# Antibody Recognition of a PKD Domain: A Stepwise Study of Interface Substitutions

The target was a PKD domain-containing protein from Methanosarcina, and the sequence studied may be one domain of it. PKD domains are compact folds built from β-strands. The binder was an antibody Fv, a VH domain paired with a VL domain. Residues are numbered sequentially along each chain, not by an antibody scheme.

Target sequence: APLTVTFKDNSSGSPTAWNWSFGDGAYSNEKYPKHTYTAPGSYTISLTASNAAGSNTLIKNNYIVVTNA

Starting design, VH then VL: VH: QVQLVQSGGEVKKPGASVKVSCKASGYTDDDLEFSWVRQAPGQGLEWMGWIDDMVDEAKYAQKVQGRVSMTIDTHTSTANMELRSLRSDDTAVYYCAKAVYTPRGGLTLEADYVWGQGTTVTVSS VL: DVVMTQSPLSLPVTLGQPASISCRSSQSLLDSNGNNLLSWFQQRPGQSPRRLIYKASNRASGVPDRFSGSGSGTDFTLKISRVEAEDVGVYYCMQYLQVLLTFGGGTKVEIK

Structure prediction before any mutation:
Amino acid sequence: APLTVTFKDNSSGSPTAWNWSFGDGAYSNEKYPKHTYTAPGSYTISLTASNAAGSNTLIKNNYIVVTNA
Amino acid sequence: QVQLVQSGGEVKKPGASVKVSCKASGYTDDDLEFSWVRQAPGQGLEWMGWIDDMVDEAKYAQKVQGRVSMTIDTHTSTANMELRSLRSDDTAVYYCAKAVYTPRGGLTLEADYVWGQGTTVTVSS
Amino acid sequence: DVVMTQSPLSLPVTLGQPASISCRSSQSLLDSNGNNLLSWFQQRPGQSPRRLIYKASNRASGVPDRFSGSGSGTDFTLKISRVEAEDVGVYYCMQYLQVLLTFGGGTKVEIK
């Protein structure tokens, strides 16, 4: 800690909307969010990508692990 | 049922390059997270690096930093690993491994790992 | 780097008897949520590795309940309650607290 991660969405289906949950209570609607974790912990990441036809959600449990420096 | 099929074995001379491919097929084609691990003859497992379509930068083992490139082709769900400036001590079986995130009992998503069949790379003069 | 040390290097076991394999890490594998980020793998002769245990004590999908993991911090154990012929192979521990994954040197389990 702290740890900054740059995320990206390469989902198929040409999404027009994004909803990221970073697991620490923070969220983003950016396609390429840059997020900084300020506390040690294991964080579950989710991404919901959407278009006019529907949405798809990918969840990665305990994906980002932040340790003490 | 995710399956990983790797490219065929290769024989290379020192100083050459090798590219090993790893095609994922199955239920979770939008989840493209891979690690590469190698095993020299009679030796244990050695991590080479990690790449995830969801994260901007790959991570590489220090021993191969500068000689390795890892990419993902999302159209074919294929991970590629290129190792350059080959040495005899790069002789190994190269494995791709894919983290697969699946629900367990409806409580949490957990990663399981699927391994490719291995690709033998032999570096000899 | 996190150094992983396994013992024993070779473990001859009588069929039907228990087996126990030790793995030690050079630093704690606990994350801030209290999880031990340690996995155990089995590699049967001529085959790819298969994950048996994750988070030190949780069996992966499809792994028989005769396999169990325990330990915390820096000391971890894999146990096979009754060794079967199919359990022959090399067992590795792996830490994933850091992205630079490191493995123990392996323990070869043989039926004597």

The site combined strand residues, among them Val5, Thr6, Trp20, Ile45, Leu47, Leu58, Ile59, Lys60 and Tyr63, with loop residues such as Phe7, Lys8, Asn10, Ser12, Asn61 and Asn62. It therefore offered a greasy, partly aromatic surface, two lysines and a polar rim. In the starting model, CDR-H2 crossed the centre of this surface, CDR-H1 lay near Lys60 and Ser12, and CDR-H3 ran along the strand containing Ile59.

All structures and outcomes here are computed: a structure prediction model's judgement of the interface, not a laboratory assay, decided each one. Whether any of these designs binds is unknown. At each step, substitutions were made in the best design so far, called the parent; the starting design was the first parent.

## Step 1: VH p.Asp30Gly, VH p.Val55Thr and VL p.Asn33Arg

Together, p.Asp30Gly and p.Val55Thr in VH and p.Asn33Arg in VL were predicted to weaken binding, and the parent was kept. In the parent, VH Asp30 (CDR-H1) hydrogen-bonded to the target's Ser12, and VH Val55 (CDR-H2) packed against Val5, Phe7 and Tyr63. VL Asn33 (CDR-L1) had no steady contact. The new side chains were not placed reliably. Glycine has no side chain to replace that of aspartate, and threonine is more polar than valine, so either change may have contributed; the step cannot separate them.

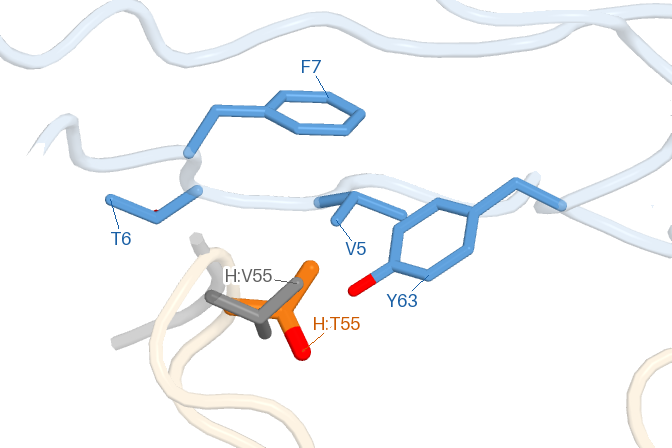
Close-up of VH p.Val55Thr near the target's Val5, Thr6, Phe7 and Tyr63, with the old side chain gray, the new one orange and target residues blue. Each close-up shows one of several predicted models, with close polar atoms joined by dashes; only those that persist from model to model count as bonds in the text.

## Step 2: VH p.Asp31Met

Versus the parent, VH p.Asp31Met was predicted to bind worse, so the parent stood. Asp31, in CDR-H1, had formed a salt bridge with the target's Lys60. Methionine's position was uncertain in the model, but it carries no charge and cannot form that salt bridge, which probably accounts for the loss.

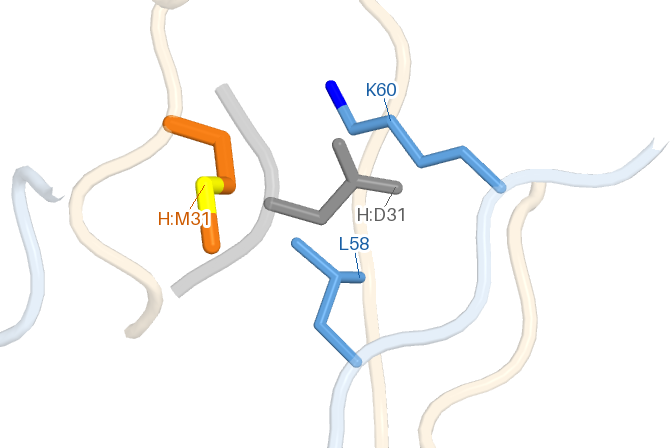
Close-up of VH p.Asp31Met beside the target's Leu58 and Lys60.

## Step 3: VH p.Asp31Tyr, VH p.Leu109Phe and VL p.Leu37Gly

Assessed with p.Asp31Tyr and p.Leu109Phe in VH and p.Leu37Gly in VL, the binder was predicted to underperform the parent, which was retained. Asp31 had again supplied its salt bridge to Lys60, while VH Leu109 (CDR-H3) packed on the target's Ile59. VL Leu37 (CDR-L1) had no steady contact. None of the replacements settled into a dependable position. Loss of the charge at position 31 is a likely contributor, but the effects of Phe109 and Gly37 remain unresolved.

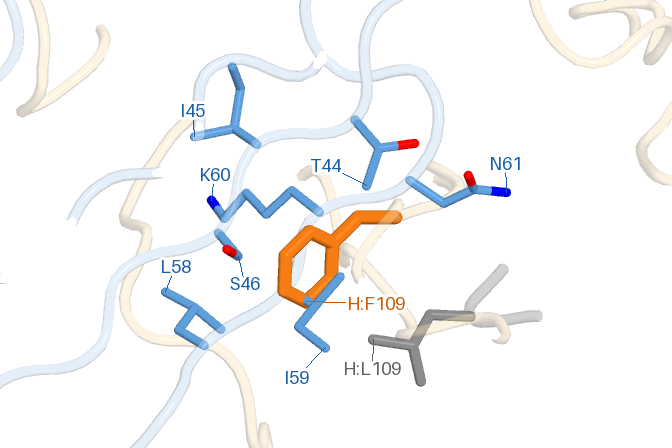
Close-up of VH p.Leu109Phe, with the variant laid onto the earlier design's pose, near the target's Ile59, Lys60 and Asn61.

## Step 4: VH p.Leu109Gln

The substitution VH p.Leu109Gln yielded a binder that, compared to the parent, was predicted to grip the target more firmly, and it became the new parent. Leu109 had packed on the target's Ile59, and Gln109 kept that contact. The contacts alone therefore do not explain the gain. They show only that a polar side chain could be accommodated here without giving up the neighbouring isoleucine.

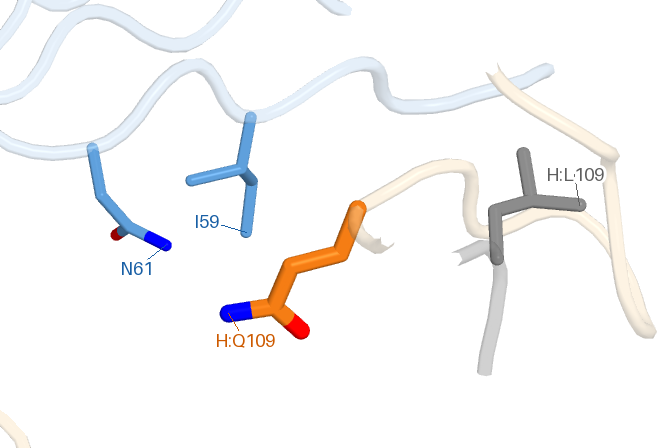
Close-up of VH p.Leu109Gln, with the old binder laid onto the new pose, near the target's Ile59 and Asn61.

## Step 5: VH p.Asp52Asn, p.Met54Ile and p.Val55Ala

In combination, VH p.Asp52Asn, p.Met54Ile and p.Val55Ala were predicted to weaken binding greatly, and the Gln109 parent was kept. All three positions lie in CDR-H2. Asp52 had made a salt bridge with the target's Lys60 and both hydrogen-bonded to and packed on Tyr63. Met54 packed on Trp20, Lys60 and Tyr63, with a backbone-to-backbone hydrogen bond to Lys8, while Val55 covered Val5, Phe7 and Tyr63. The model was unsure of all three replacements. Lost charge and reduced hydrophobic bulk may both have mattered, but their shares cannot be assigned.

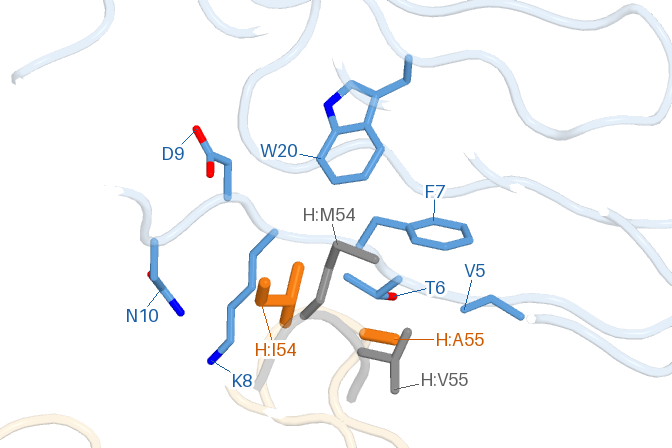
Close-up of VH p.Met54Ile and p.Val55Ala, with the variant laid onto the earlier design's pose, near the target's Val5, Phe7, Lys8 and Trp20.

## Step 6: VH p.Asp52Asn

Versus the parent, VH p.Asp52Asn alone was predicted to bind worse, and the parent was unchanged. Asp52 had joined the target's Lys60 through a salt bridge and Tyr63 through a hydrogen bond and packing. Asparagine is close to aspartate in size but neutral. Although its placement was uncertain, the result suggests that the negative charge itself was valuable.

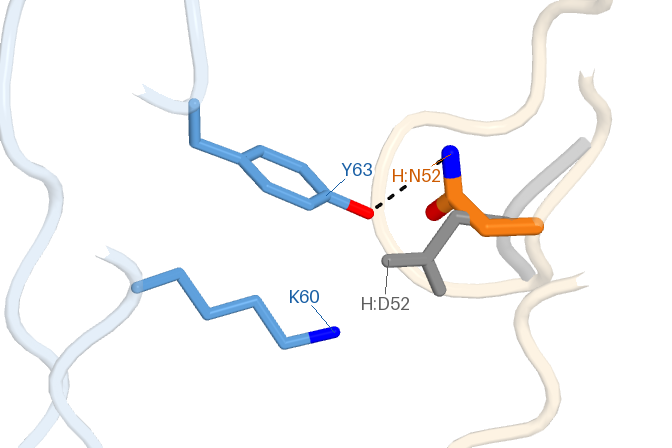
Close-up of VH p.Asp52Asn beside the target's Lys60 and Tyr63.

## Step 7: VH p.Asp52Trp

Assessed with VH p.Asp52Trp, the binder was predicted to underperform the parent by a wide margin, and the parent was kept. The same links to the target's Lys60 and Tyr63 were at stake. Tryptophan is aromatic, as is Tyr63, but it is also neutral and much larger than aspartate. The model found no trustworthy position for it, and the likely cost was the lost charge, perhaps compounded by bulk.

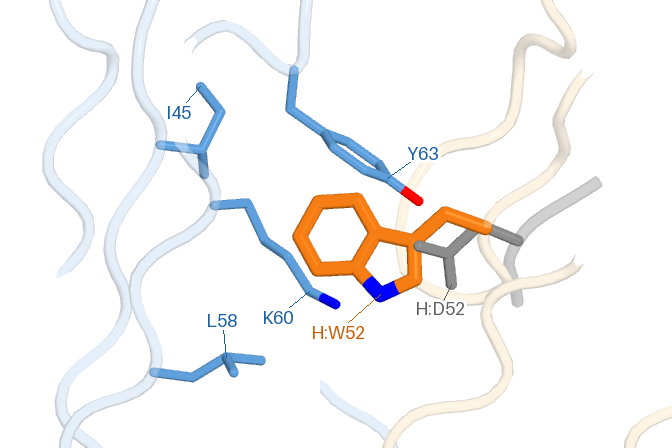
Close-up of VH p.Asp52Trp near the target's Ile45, Leu58, Lys60 and Tyr63.

## Step 8: VL p.Asp31Pro

The substitution VL p.Asp31Pro yielded a binder predicted to grip the target about as firmly as the parent; it was not carried forward. VL Asp31, in CDR-L1, had made only slight contact with the target's Asn61 and Asn62, and Pro31 made no steady contact. Packing of VL Gln98 on Val65 also disappeared. With so little contact at the original side chain, a small effect is unsurprising.

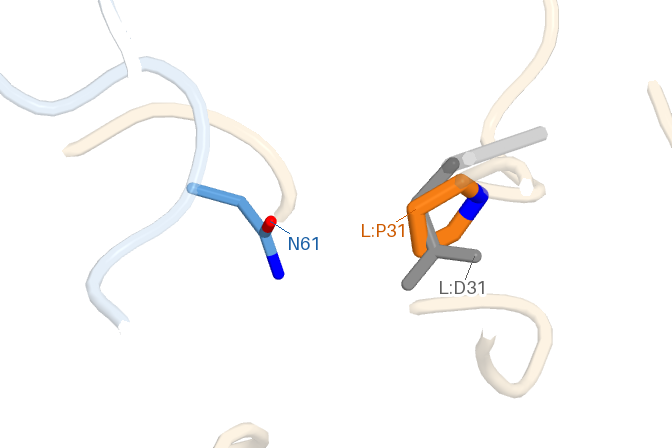
Close-up of VL p.Asp31Pro, with the old binder laid onto the new pose, near the target's Asn61.

## Step 9: VH p.Tyr101Gln

Substitution VH p.Tyr101Gln was predicted to weaken binding greatly, and the parent remained in place. Tyr101, in CDR-H3, had packed on the target's Leu58 and Lys60. Glutamine, which could not be positioned with assurance, is smaller and lacks an aromatic ring, so it probably covered this patch less well.

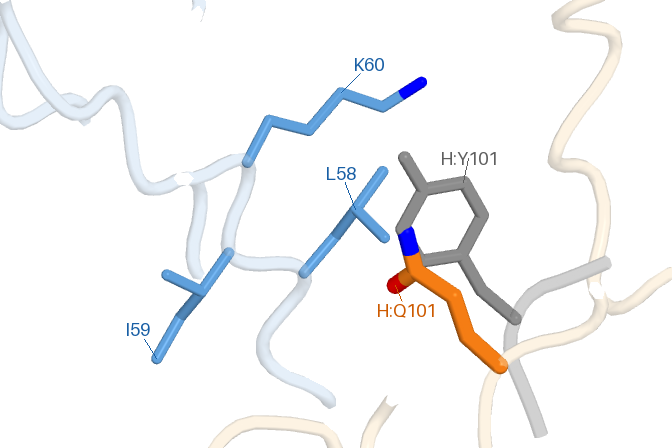
Close-up of VH p.Tyr101Gln near the target's Leu58, Ile59 and Lys60.

## Step 10: VH p.Val55Pro, VH p.Glu57Leu and VL p.Leu37Ala

Versus the parent, the combination of p.Val55Pro and p.Glu57Leu in VH with p.Leu37Ala in VL was predicted to bind far worse, and it was set aside. Val55 had packed on the target's Val5, Phe7 and Tyr63. VH Glu57 (CDR-H2) had no steady contact, and VL Leu37 touched Asn62 only lightly. The model gave no clear placement for the new residues. Disturbed packing at position 55 is a plausible cause, but this step does not isolate it.

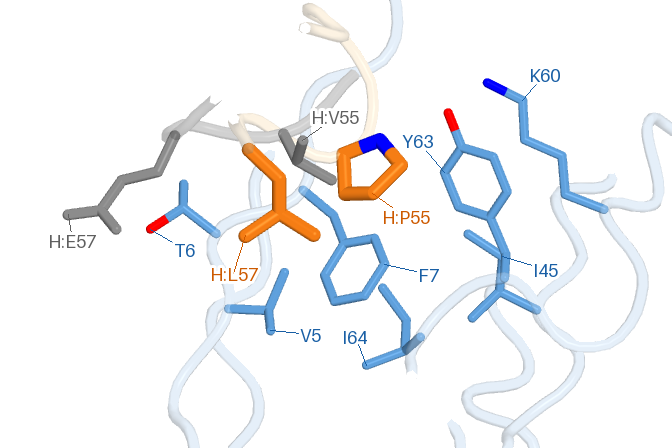
Close-up of VH p.Val55Pro and p.Glu57Leu near the target's Val5, Phe7, Lys60 and Tyr63.

## Step 11: VH p.Met54Gln

Assessed with VH p.Met54Gln, the binder was predicted to underperform the parent severely, and the parent was kept. Met54 had packed on the target's Trp20, Lys60 and Tyr63, alongside its backbone-to-backbone hydrogen bond with Lys8. Glutamine is similar in length but polar. Its pose was unclear, yet the outcome suggests that this largely hydrophobic surface disfavors a polar side chain.

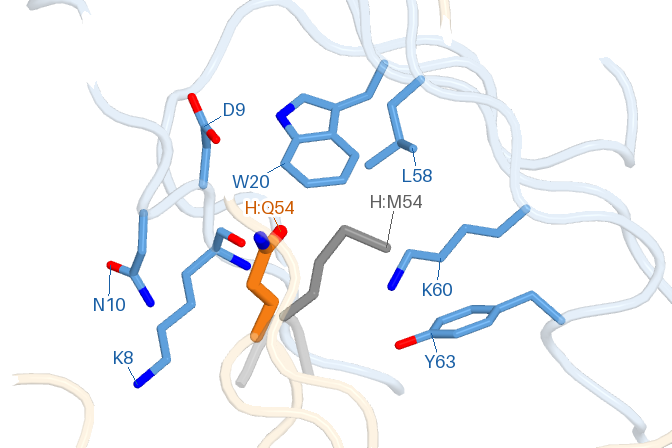
Close-up of VH p.Met54Gln, with the variant laid onto the earlier design's pose, near the target's Lys8, Trp20, Leu58, Lys60 and Tyr63.

## Step 12: VH p.Asp53Gln

The substitution VH p.Asp53Gln yielded a binder that, compared to the parent, was predicted to grip the target less firmly, so the parent stood. Asp53, in CDR-H2, had hydrogen-bonded to and packed on the target's Asn10. Glutamine can also form hydrogen bonds, but it is longer and neutral. It had no well-defined place in the model, which suggests that it substituted poorly for the short, acidic side chain.

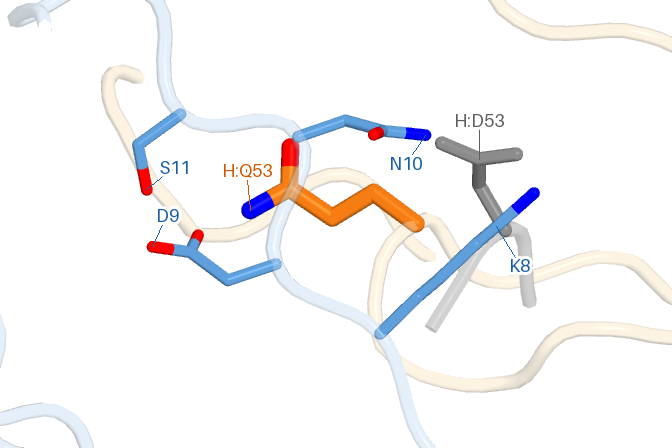
Close-up of VH p.Asp53Gln near the target's Lys8, Asp9, Asn10 and Ser11.

## Step 13: VH p.Asp52Gln

Substitution VH p.Asp52Gln was predicted to weaken binding greatly, leaving the parent unchanged. Asp52's salt bridge with the target's Lys60 and its contacts with Tyr63 were again at risk. Glutamine is neutral and longer than aspartate, and its position was not resolved. As with asparagine and tryptophan, loss of the negative charge is the simplest inference.

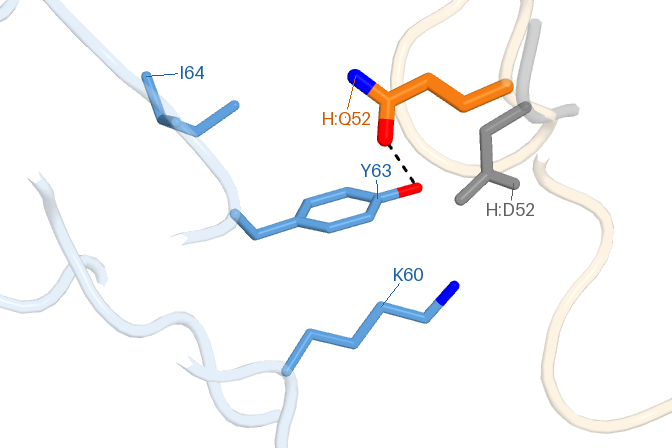
Close-up of VH p.Asp52Gln near the target's Lys60, Tyr63 and Ile64.

## Step 14: VH p.Leu107Ile

Versus the parent, VH p.Leu107Ile was predicted to bind better, and it was carried forward in the new parent. Leu107, in CDR-H3, had packed on the target's Thr57 and Ile59; Ile107 kept only the contact with Ile59. Elsewhere, VL Asp31 gained a hydrogen bond to Asn62 and VL Leu37 packed on the same residue, while VL Leu97 lost its packing there. Isoleucine preserves leucine's hydrophobic character and size, but these mixed changes do not clearly explain the improvement.

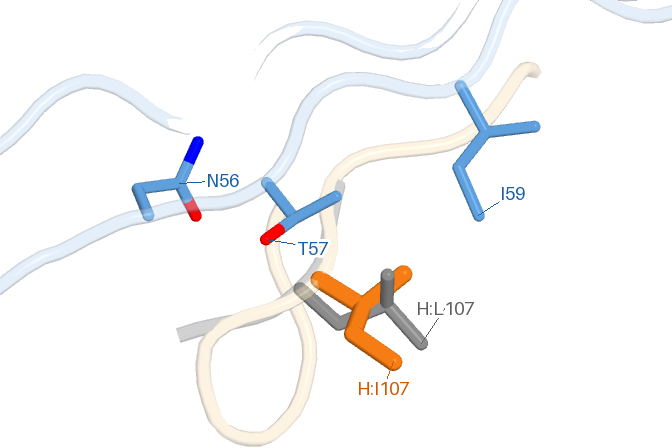
Close-up of VH p.Leu107Ile near the target's Asn56, Thr57 and Ile59.

## Step 15: VH p.Pro103Leu

Assessed with VH p.Pro103Leu, the binder was predicted to underperform the parent by a large margin, and the parent was kept. Pro103, in CDR-H3, had made only glancing contact with the target's Asn56, and Leu103 could not be placed dependably. So slight a contact does not explain so large a loss.

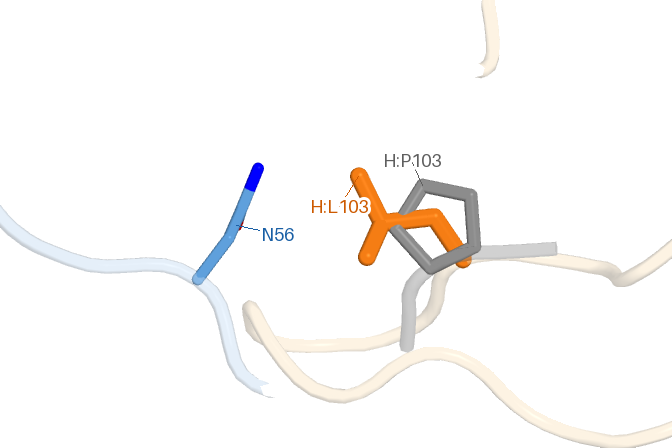
Close-up of VH p.Pro103Leu beside the target's Asn56.

## Step 16: VH p.Met54Phe, VH p.Thr108Arg and VL p.Asn33Gly

The combination of p.Met54Phe and p.Thr108Arg in VH with p.Asn33Gly in VL yielded a binder predicted to grip the target far less firmly than the parent, and it was not retained. Yet Phe54 extended the old Met54 packing to include the target's Phe7, Ile45, Leu47 and Leu58, and it kept the backbone link to Lys8. VH Arg108 (CDR-H3) kept Thr108's backbone-to-backbone hydrogen bonds with Thr57 and Ile59 and its packing on Leu58, but lost the hydrogen bond to Asn56. Gln109 also lost its contact with Ile59. VL position 33 had no steady contact before or after. These losses may have contributed, but they do not identify a responsible substitution.

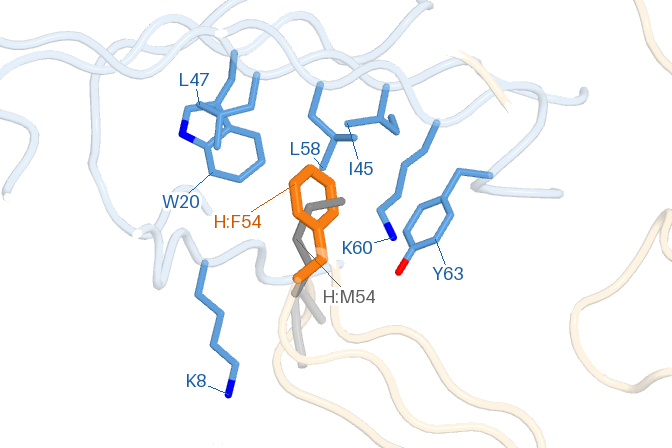
Close-up of VH p.Met54Phe near the target's Trp20, Ile45, Leu47, Leu58, Lys60 and Tyr63.

## Step 17: VH p.Asp31Trp

Substitution VH p.Asp31Trp was predicted to weaken binding, and the parent was kept. Trp31 packed on the target's Leu58, and Met54 gained a contact there too, but Asp31's salt bridge with Lys60 was gone. VL Asp31 and Leu37 also lost their contacts with Asn62. The added hydrophobic contact apparently did not repay the lost charge pairing.

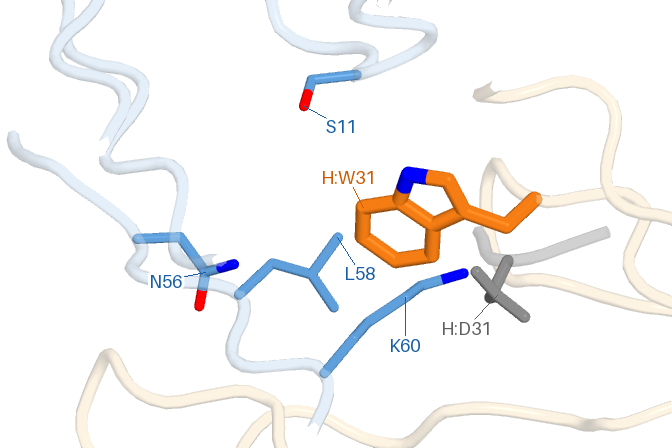
Close-up of VH p.Asp31Trp near the target's Ser11, Asn56, Leu58 and Lys60.

## Step 18: VH p.Met54Phe, p.Ala99Arg and p.Thr108Arg

Versus the parent, the combination of VH p.Met54Phe, p.Ala99Arg and p.Thr108Arg was predicted to bind better, and it became the new parent. Phe54 again packed broadly over the target's Phe7, Trp20, Ile45, Leu47, Leu58, Lys60 and Tyr63. This time Arg108 kept the hydrogen bond to Asn56 and also packed on it. VH Ala99 (CDR-H3) had no steady contact, nor did Arg99. In VL, Ser32 gained a hydrogen bond to Asn61 and Val99 packed on Tyr63, while Asp31 and Leu37 lost their contacts with Asn62. Broad aromatic packing may have helped, but step 16 shared both Phe54 and Arg108 and fared far worse. The contrast lies in Arg99 versus VL Gly33, and the contacts do not show which mattered.

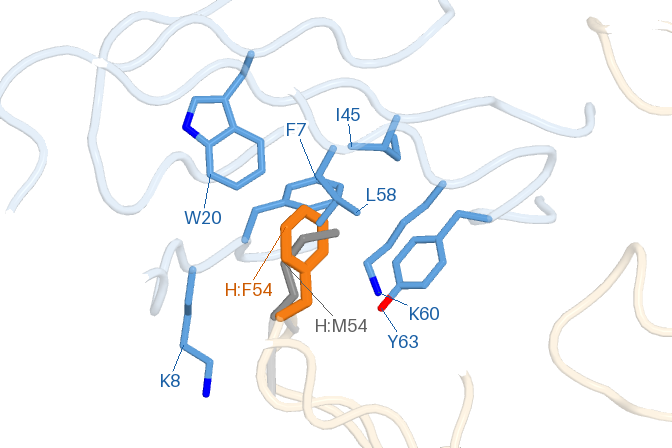
Close-up of VH p.Met54Phe near the target's Phe7, Trp20, Ile45, Leu58, Lys60 and Tyr63.

## The Best Design

The design from step 18 was the overall best, predicted to bind far better than the starting design. Its modelled interface carried moderate confidence. It combined five VH substitutions: p.Met54Phe, p.Ala99Arg, p.Leu107Ile, p.Thr108Arg and p.Leu109Gln.

Final design, VH then VL: VH: QVQLVQSGGEVKKPGASVKVSCKASGYTDDDLEFSWVRQAPGQGLEWMGWIDDFVDEAKYAQKVQGRVSMTIDTHTSTANMELRSLRSDDTAVYYCAKRVYTPRGGIRQEADYVWGQGTTVTVSS VL: DVVMTQSPLSLPVTLGQPASISCRSSQSLLDSNGNNLLSWFQQRPGQSPRRLIYKASNRASGVPDRFSGSGSGTDFTLKISRVEAEDVGVYYCMQYLQVLLTFGGGTKVEIK

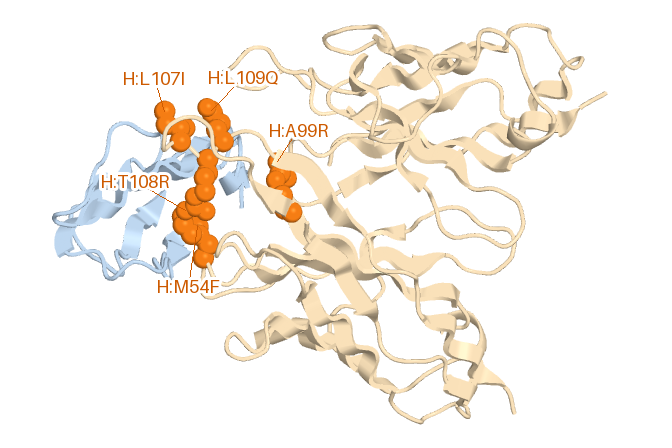
The whole final complex, with the target pale blue, the binder pale orange, and the side chains that differ from the start shown as orange spheres.

## What This Target Wants from a Binder

The predictions favor acidic side chains facing the target's lysines. At VH position 52, asparagine, glutamine and tryptophan each lost ground when tried alone; at position 31, so did methionine and tryptophan. Neutral replacements are best avoided at both, even aromatic ones that offer new packing. Aspartate is also favored at position 53, beside Asn10, where glutamine fared worse.

Between these charges, the predictions favor a hydrophobic side chain at VH position 54, over Trp20, Lys60 and Tyr63. Glutamine was strongly disfavored there. Phenylalanine reached more of the surface, but it appeared only in combinations, one much worse and one better, so its own value is unproven. Valine at position 55 fits the patch formed by Val5, Phe7 and Tyr63; every combination that replaced it did worse, though none tested it alone.

In CDR-H3, the predictions favor tyrosine at position 101 against Leu58 and Lys60, proline at 103 for reasons the contacts do not reveal, and isoleucine at 107 near Ile59. Glutamine suits position 109, where it retained the contact with Ile59 and, in the final model, also hydrogen-bonded to Asn61. Arginine at 108 can engage Asn56, but its separate contribution is unknown, as is that of Arg99. The VL contacts at the asparagine rim appear more adaptable: replacing VL Asp31 with proline changed little.